User: The target is a type VII secretion target from Micromonosporaceae.

Target sequence: MTLKAAIDALHTDATTWDETSGVLSRAAEEANALTLTEGQLSWASRPTGLLDTYAEIQAKVGALLAQGAQTHAELARTLDQVATAYERDDEQAAARLGGVWDVRD

Starting minibinder: ESALARLARRLRRTSGSDGSAKVVAFAEVFLLANKKIRKFLDEFGDDDDDDDDKKKFEKFIEKLAKIFKKAVDGDDDDDEKILKELRKLLNQ

In silico complex, binder last:
Amino acid sequence: MTLKAAIDALHTDATTWDETSGVLSRAAEEANALTLTEGQLSWASRPTGLLDTYAEIQAKVGALLAQGAQTHAELARTLDQVATAYERDDEQAAARLGGVWDVRD
Amino acid sequence: ESALARLARRLRRTSGSDGSAKVVAFAEVFLLANKKIRKFLDEFGDDDDDDDDKKKFEKFIEKLAKIFKKAVDGDDDDDEKILKELRKLLNQ
Repeated sequence: MTLKAAIDALHTDATTWDETSGVLSRAAEEANALTLTEGQLSWASRPTGLLDTYAEIQAKVGALLAQGAQTHAELARTLDQVATAYERDDEQAAARLGGVWDVRD
Repeated sequence: ESALARLARRLRRTSGSDGSAKVVAFAEVFLLANKKIRKFLDEFGDDDDDDDDKKKFEKFIEKLAKIFKKAVDGDDDDDEKILKELRKLLNQ
């Protein structure tokens, strides 16, 4: 694998993680919007405790999706920083050598 | 197409996220539960005198509440069993 191919792979991975972060954020918004109320379910839900457990599950799902979005965004930023550092080092090496890497293998 | 469905496809491509796959599975099942509850509620808005439909809904709600309580009270080791129970109930 060439250095340019490794840099490109890091940027591609970063883009994938960042896009997944966006989808996780939107999924968290969808989950948080799915609220059920006692007015809708009071005759069916009161003896079971469904509204309480539903709200707890909703909060758990929403929080986990939001935490996942944050983790994915943080990883995407880290991958971009690594790729940018390699890209900068490569540009400096290319400037010293006339901009051509010797591909022997 | 829901954000959750898009997320499931993206996670299949990024194989290093076993914890993320579990979160998506719970979120998908939660969305299905919400859809089924709302479908029942819409049906009651149109046909309000059917005692058999009310009993079916109450039985469904009772089963769902028990499984959700396991998910709230349980630890991570029970998650796959809980997901199987939820999918079985929601696909009936």

Advisor: All structures here are computed, so every effect on binding is a prediction and not a measurement.

User: What does N34→W/F44→D do in the binder's second helix?

Advisor: The pair is predicted to be neutral, so the starting design remains the incumbent. Tryptophan still rests against target L34 but gives up asparagine's hydrogen bonds to that residue's backbone and to target Y54. Aspartate loses the contact with target W43, which binder F40 picks up, perhaps in compensation.

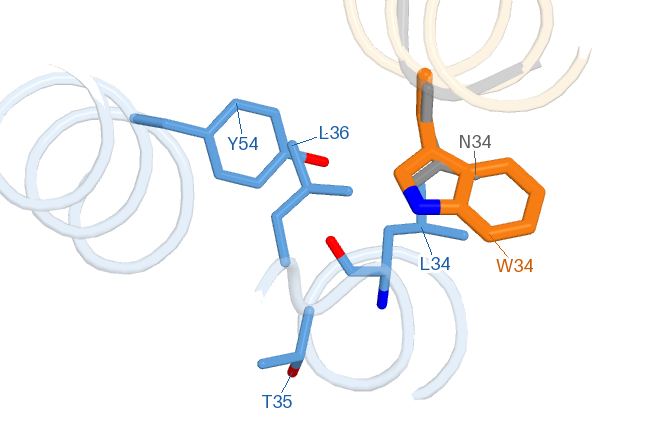
N34→W, with the old side chain in gray, the new one in orange, and target L34, T35, L36 and Y54 in blue. The close-ups each come from a single predicted structure, whose polar contacts are dashed; only those that persist from model to model count as bonds in the text.

User: What about N34→Q alone?

Advisor: It ranks worse. Glutamine keeps the amide with which N34 bonds to target Y54 and the L34 backbone, but holds it one carbon farther out. That reach may suit the site poorly, though the modeled complex is too uncertain to tell.

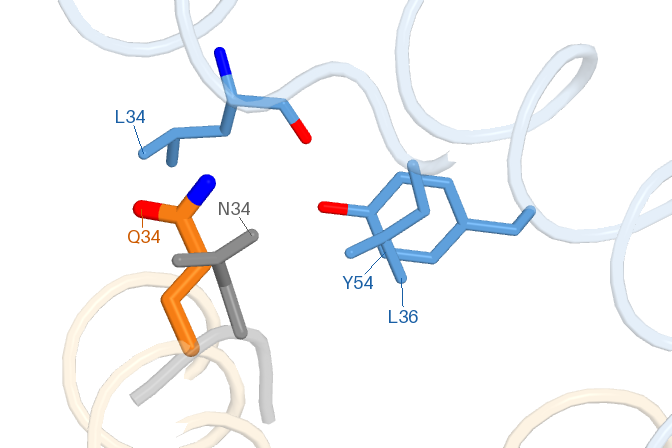
N34→Q overlaid on the earlier design's pose, beside target L34, L36 and Y54.

User: How does R10→Y/F68→A fare?

Advisor: This candidate is computed to be unfavorable, and it cannot be placed reliably. In the incumbent, R10 of helix 1 hydrogen-bonds to target T20, while F68 of helix 3 covers target L50, Y54 and I57, a patch alanine is too small to span. Either mutation could be responsible.

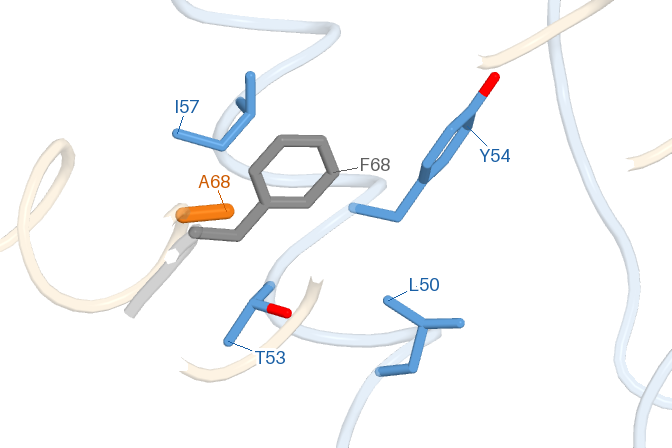
F68→A superimposed on the earlier design's pose, with target L50, T53, Y54 and I57.

User: And V23→L in the binder's helix 2?

Advisor: It ranks about the same, and the incumbent stays. Leucine meets target L64 and L65 just as valine does. Elsewhere, binder F30 gains target A31, while helix 3 sheds contacts with target W43, T48 and L50.

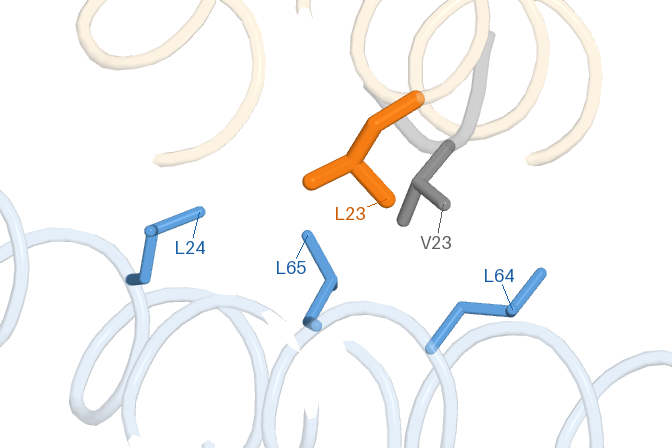
Binder V23→L next to target L24, L64 and L65.

User: What happens with I37→E/K69→E?

Advisor: A large predicted loss, with no trustworthy arrangement of the complex. Binder I37 sits against target L36 and L41, whereas binder K69 only grazes target T53. Placing a carboxylate among leucines is a plausible cost, but the charge reversal at 69 may contribute too.

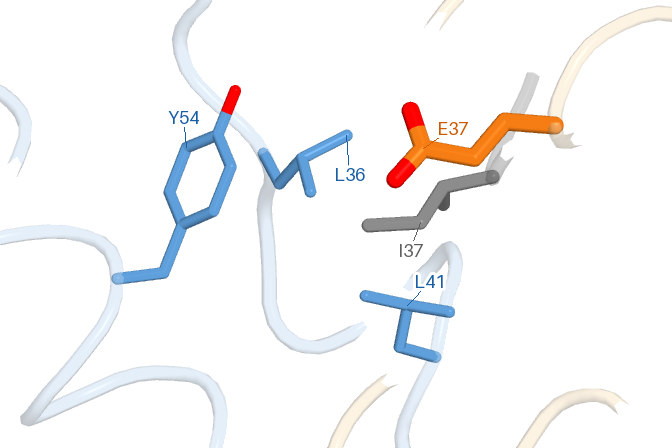
I37→E laid over the earlier design's pose, near target L36, L41 and Y54.

User: How about S20→F/N34→Y, both in helix 2?

Advisor: This is predicted to strengthen binding and becomes the incumbent. Serine hardly reaches target H72, but phenylalanine lies against target L24, G68 and H72, where glycine's lack of a side chain presumably leaves room for a ring. Tyrosine trades asparagine's hydrogen bonds for contact with target L36 as well as L34. Both mutations extend the packing, and their contributions cannot be separated.

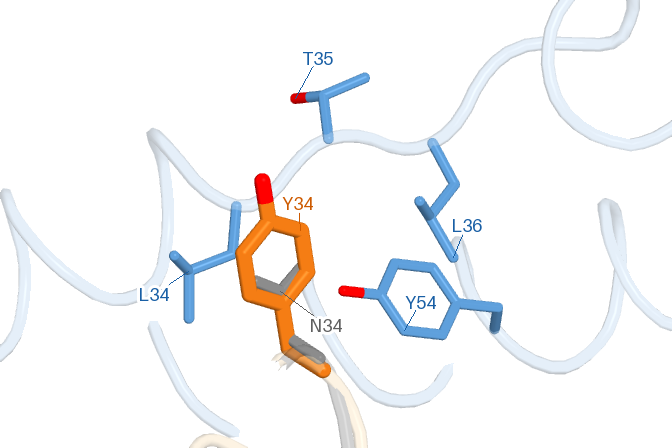
N34→Y alongside target L34, T35, L36 and Y54.

User: From there, what does L7→T/Y34→W do?

Advisor: It is predicted to be deleterious. Binder L7 brushes target V23 and A27, while threonine makes no consistent contact. Tryptophan keeps tyrosine's partners, target L34 and L36. These small differences do not clearly explain the result.

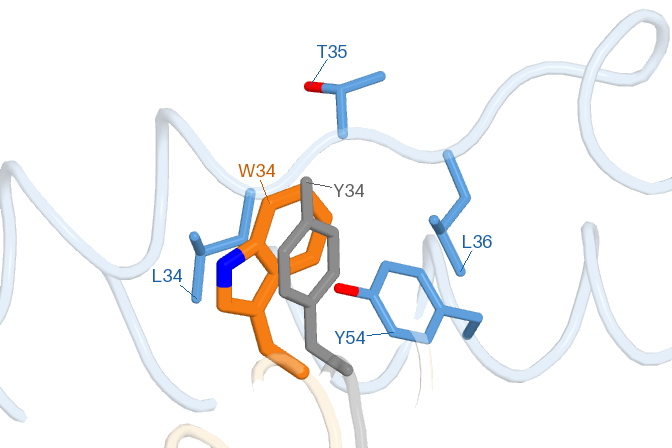
Y34→W with target L34, T35, L36 and Y54.

User: And F44→M/F68→T?

Advisor: That candidate ranks far worse and yields no dependable pose. It removes aromatic rings at separate sites, binder F44 against target W43 and binder F68 against target I57. Both candidates that shrink F68 lose ground, which hints that its bulk matters, but each carries another mutation.

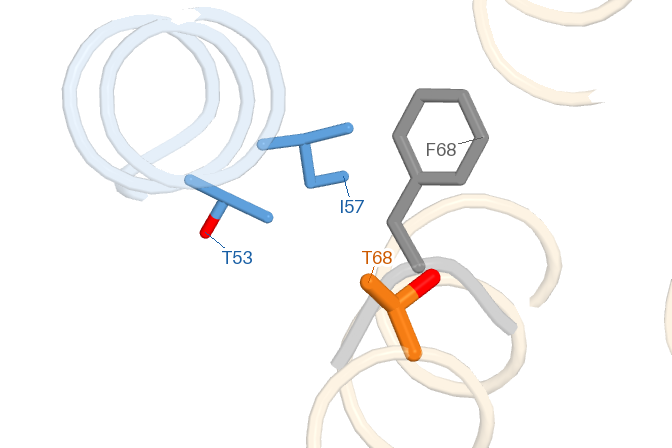
F68→T beside target T53 and I57.

User: What is the effect of F30→L/V72→I?

Advisor: It is computed to be favorable, and both mutations carry forward. In the middle of helix 2, leucine retains target L34, Y54 and Q58 but lets go of I57. In helix 3, the longer isoleucine adds target T53 to E56 and I57. Binder F68 also regains target L50, so the helices may fit better overall, even though binder A27 leaves target L65 and binder R6 nears the similarly charged target R26.

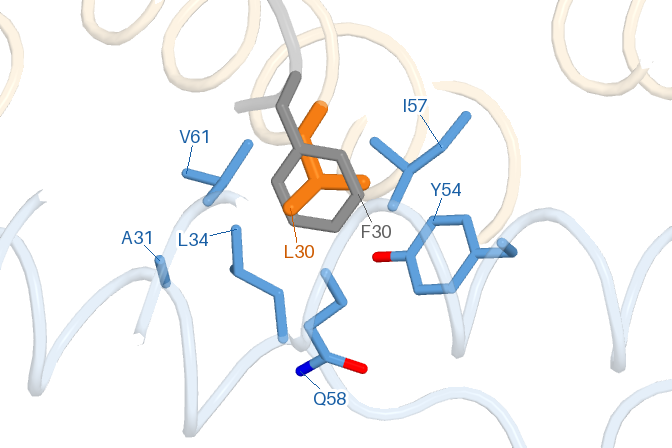
F30→L among target A31, L34, Y54, I57, Q58 and V61.

User: What about L30→Y/I72→K at those same positions?

Advisor: This is predicted to weaken binding greatly, and the binder's placement becomes uncertain. Tyrosine would bring a ring and a hydroxyl to the largely nonpolar site by target L34 and Y54. Lysine could in principle pair with target E56, but replaces a branched hydrophobic group against target I57. Either change might spoil the fit.

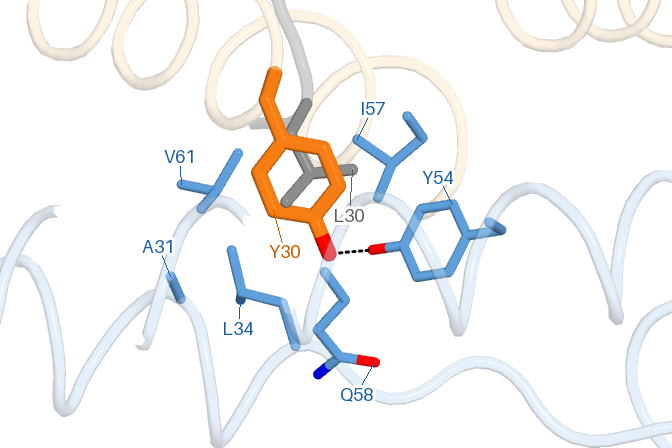
L30→Y with target A31, L34, Y54, I57, Q58 and V61.

User: How does L4→G/F20→Y compare?

Advisor: It ranks far worse, and the binder shifts on the target. Binder L4 rests on target A27 and makes a backbone hydrogen bond to target E30; glycine bonds to target Y86 instead. The ring at 20 moves from target G68 and H72 to T20, V23 and L24, and binder A3 loses target R26 and E30. Glycine removes packing and tends to destabilize helices, so it may unseat helix 1, though the new hydroxyl could also matter.

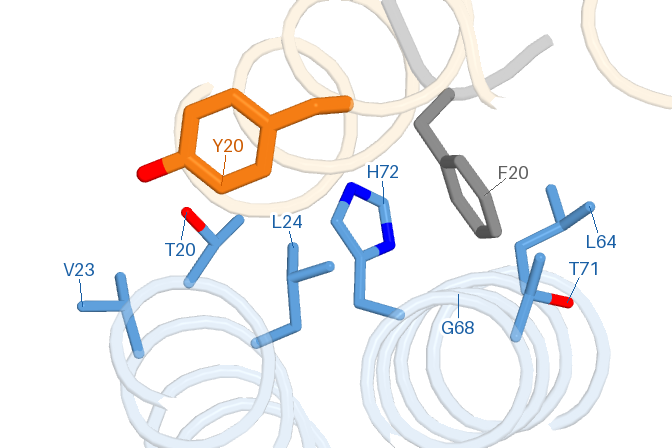
F20→Y with target T20, V23, L24, L64, G68, T71 and H72.

User: What does L7→A/R38→Q give?

Advisor: A predicted gain, making this the incumbent. Alanine only skims target V23, L24 and A27, whereas leucine presses on V23 and L24. Glutamine, like arginine, stays peripheral near target Q40. Meanwhile binder L11 gains target L24, binder V23 gains target V61, and binder R6 moves away from target R26. The benefit may come from this resettling more than from either new side chain's own contacts.

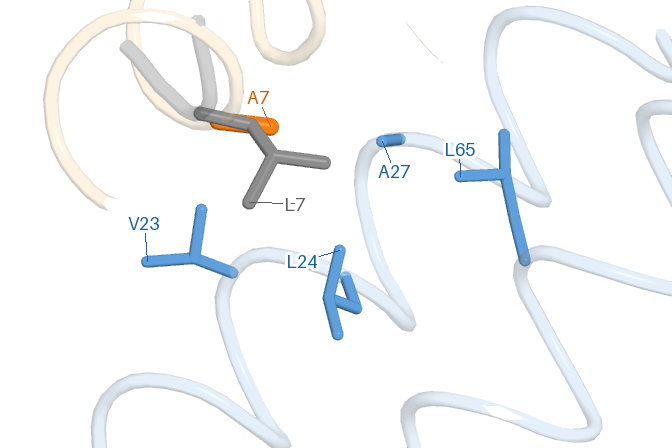
L7→A near target V23, L24, A27 and L65.

User: And Y34→L/E58→Q?

Advisor: The pair is predicted to be neutral and is not kept. Leucine holds target L34 and L36 and adds Y54, suggesting that binder position 34 does not require a ring. Binder E58 has no stable partner here, and glutamine comes only fleetingly near target A44 and R46.

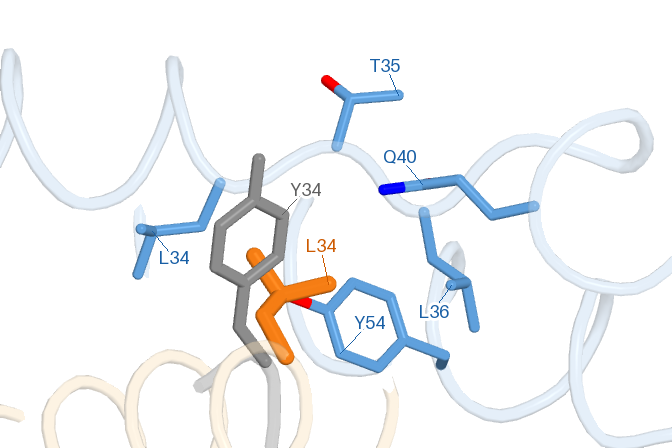
Binder Y34→L beside target L34, T35, L36, Q40 and Y54.

User: What if L30→F restores the original residue on its own?

Advisor: It is computed to be unfavorable. Phenylalanine adds target I57 to L34, Y54 and Q58, but binder V23 loses target V61 and binder R6 again approaches target R26. This isolates a preference for leucine, possibly because the ring keeps neighboring parts of the binder from settling.

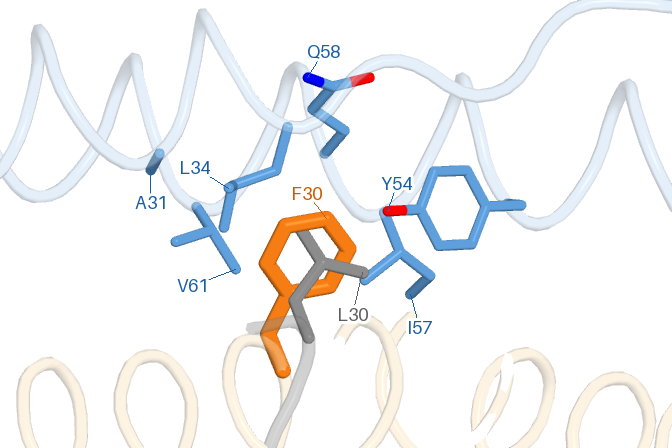
L30→F amid target A31, L34, Y54, I57, Q58 and V61.

User: How does L4→E/F20→W do?

Advisor: It is predicted to be strongly deleterious, with a displaced binder. Position 4 leaves target A27 and E30 for glancing contact with V82 and Y86, and binder A3 loses its hold too. Tryptophan keeps target G68 and H72 and adds L64. Repulsion between the new glutamate and target E30 is plausible, but both candidates that replace L4 also alter F20, so the cause remains open.

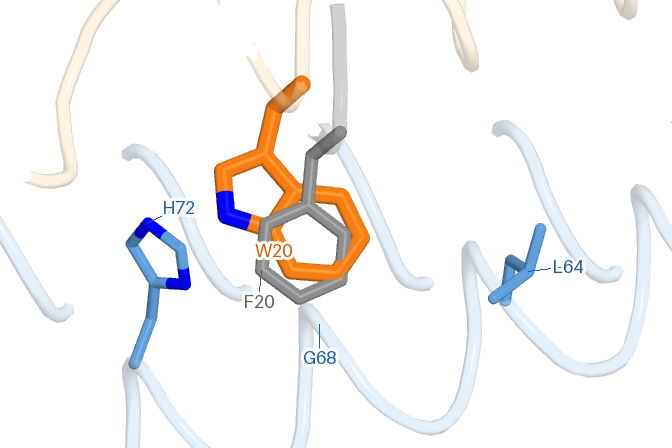
F20→W against target L64, G68 and H72.

User: What about L30→F/L41→R?

Advisor: This is a large predicted loss. Phenylalanine again reaches target I57 while binder V23 loses target V61. Arginine keeps target Q40 but exchanges target L41 for W43, and binder I61 and A65 lose target T48. Since L30→F alone costs less, arginine seems to add a penalty in this setting.

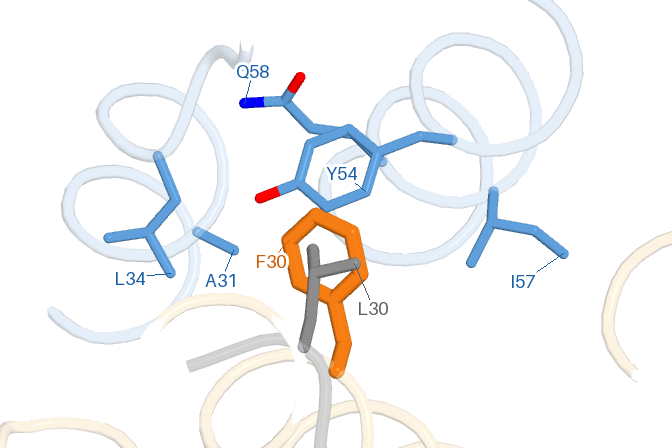
L30→F with target A31, L34, Y54, I57 and Q58.

User: What does I61→A do in helix 3?

Advisor: It is predicted to be beneficial and joins the incumbent. Alanine keeps isoleucine's partners, target T48 and L50. Binder E58 now hydrogen-bonds to the backbone of target S45, and binder I37 reaches target L50, although binder L41 loses target L41 and binder A65 loses target T48. The smaller side chain probably lets helix 3 sit closer to this target loop.

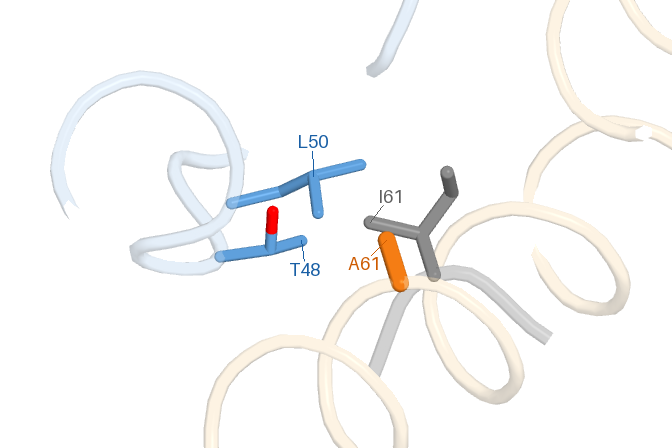
I61→A next to target T48 and L50.

User: With that in place, how does the binder's L41→R fare alone?

Advisor: It ranks about level, so leucine stays. Arginine only brushes target Q40 and W43, where leucine makes firmer contact, and binder L30 swaps target L34 for I57. Binder L41 no longer meets target L41 in this incumbent, which may be why a charge is now tolerated.

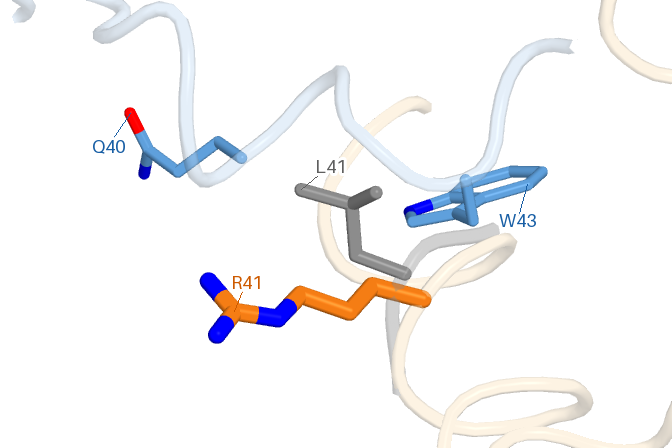
Binder L41→R near target Q40 and W43.

User: And L30→W/E62→N?

Advisor: The candidate ranks worse. Tryptophan spreads onto target A31, I57 and V61 in addition to leucine's partners, but binder V23 loses target V61 and L65. Asparagine stays against target T48 and forfeits glutamate's salt bridge to target R46. Crowding at 30 would agree with the phenylalanine result, though the missing charge pair could also explain it.

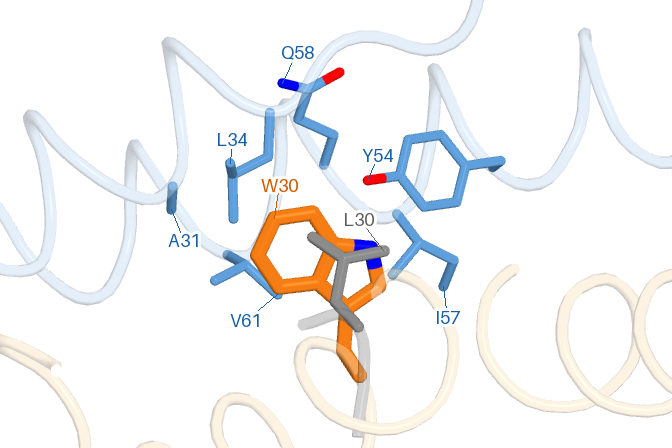
L30→W among target A31, L34, Y54, I57, Q58 and V61.

User: Which design comes out best overall?

Advisor: The incumbent carrying L7→A/S20→F/F30→L/N34→Y/R38→Q/I61→A/V72→I ranks far better than the start, and its interface is predicted with confidence.

Its sequence is: ESALARAARRLRRTSGSDGFAKVVAFAEVLLLAYKKIQKFLDEFGDDDDDDDDKKKFEKFAEKLAKIFKKAIDGDDDDDEKILKELRKLLNQ

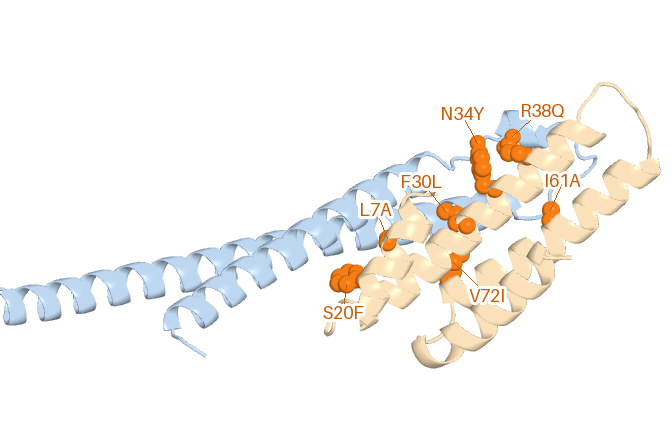
The whole final complex, with the target in pale blue, the binder in pale orange, and side chains that differ from the start as orange spheres.

User: What does this target want from a binder?

Advisor: The predictions favor a long hydrophobic face with side chains sized to each site. On binder helix 2, that means F20 over target G68 and H72, a valine or leucine at 23 against target L64 and L65, and L30 against target L34, Y54 and Q58. Tyrosine or leucine at binder 34, together with I37, covers target L36. Binder F44 and F57 meet target W43, while binder F68 and I72 cover the patch around target T53 and I57.

Polar residues complete the modeled interface. Binder R10 pairs with target E19, binder E58 and E62 pair with target R46, and the backbone of binder A3 and L4 bonds to target E30.

The clearest predicted preferences, from single mutations, are leucine over phenylalanine at binder 30, alanine over isoleucine at 61, and avoiding glutamine at 34. With less certainty, because the mutations come in pairs, the predictions disfavor charges at 37 or 72, small residues at 68, and replacing L4 and F20. They favor added bulk where there seems to be room, and smaller side chains where these appear to let neighbors reach the target.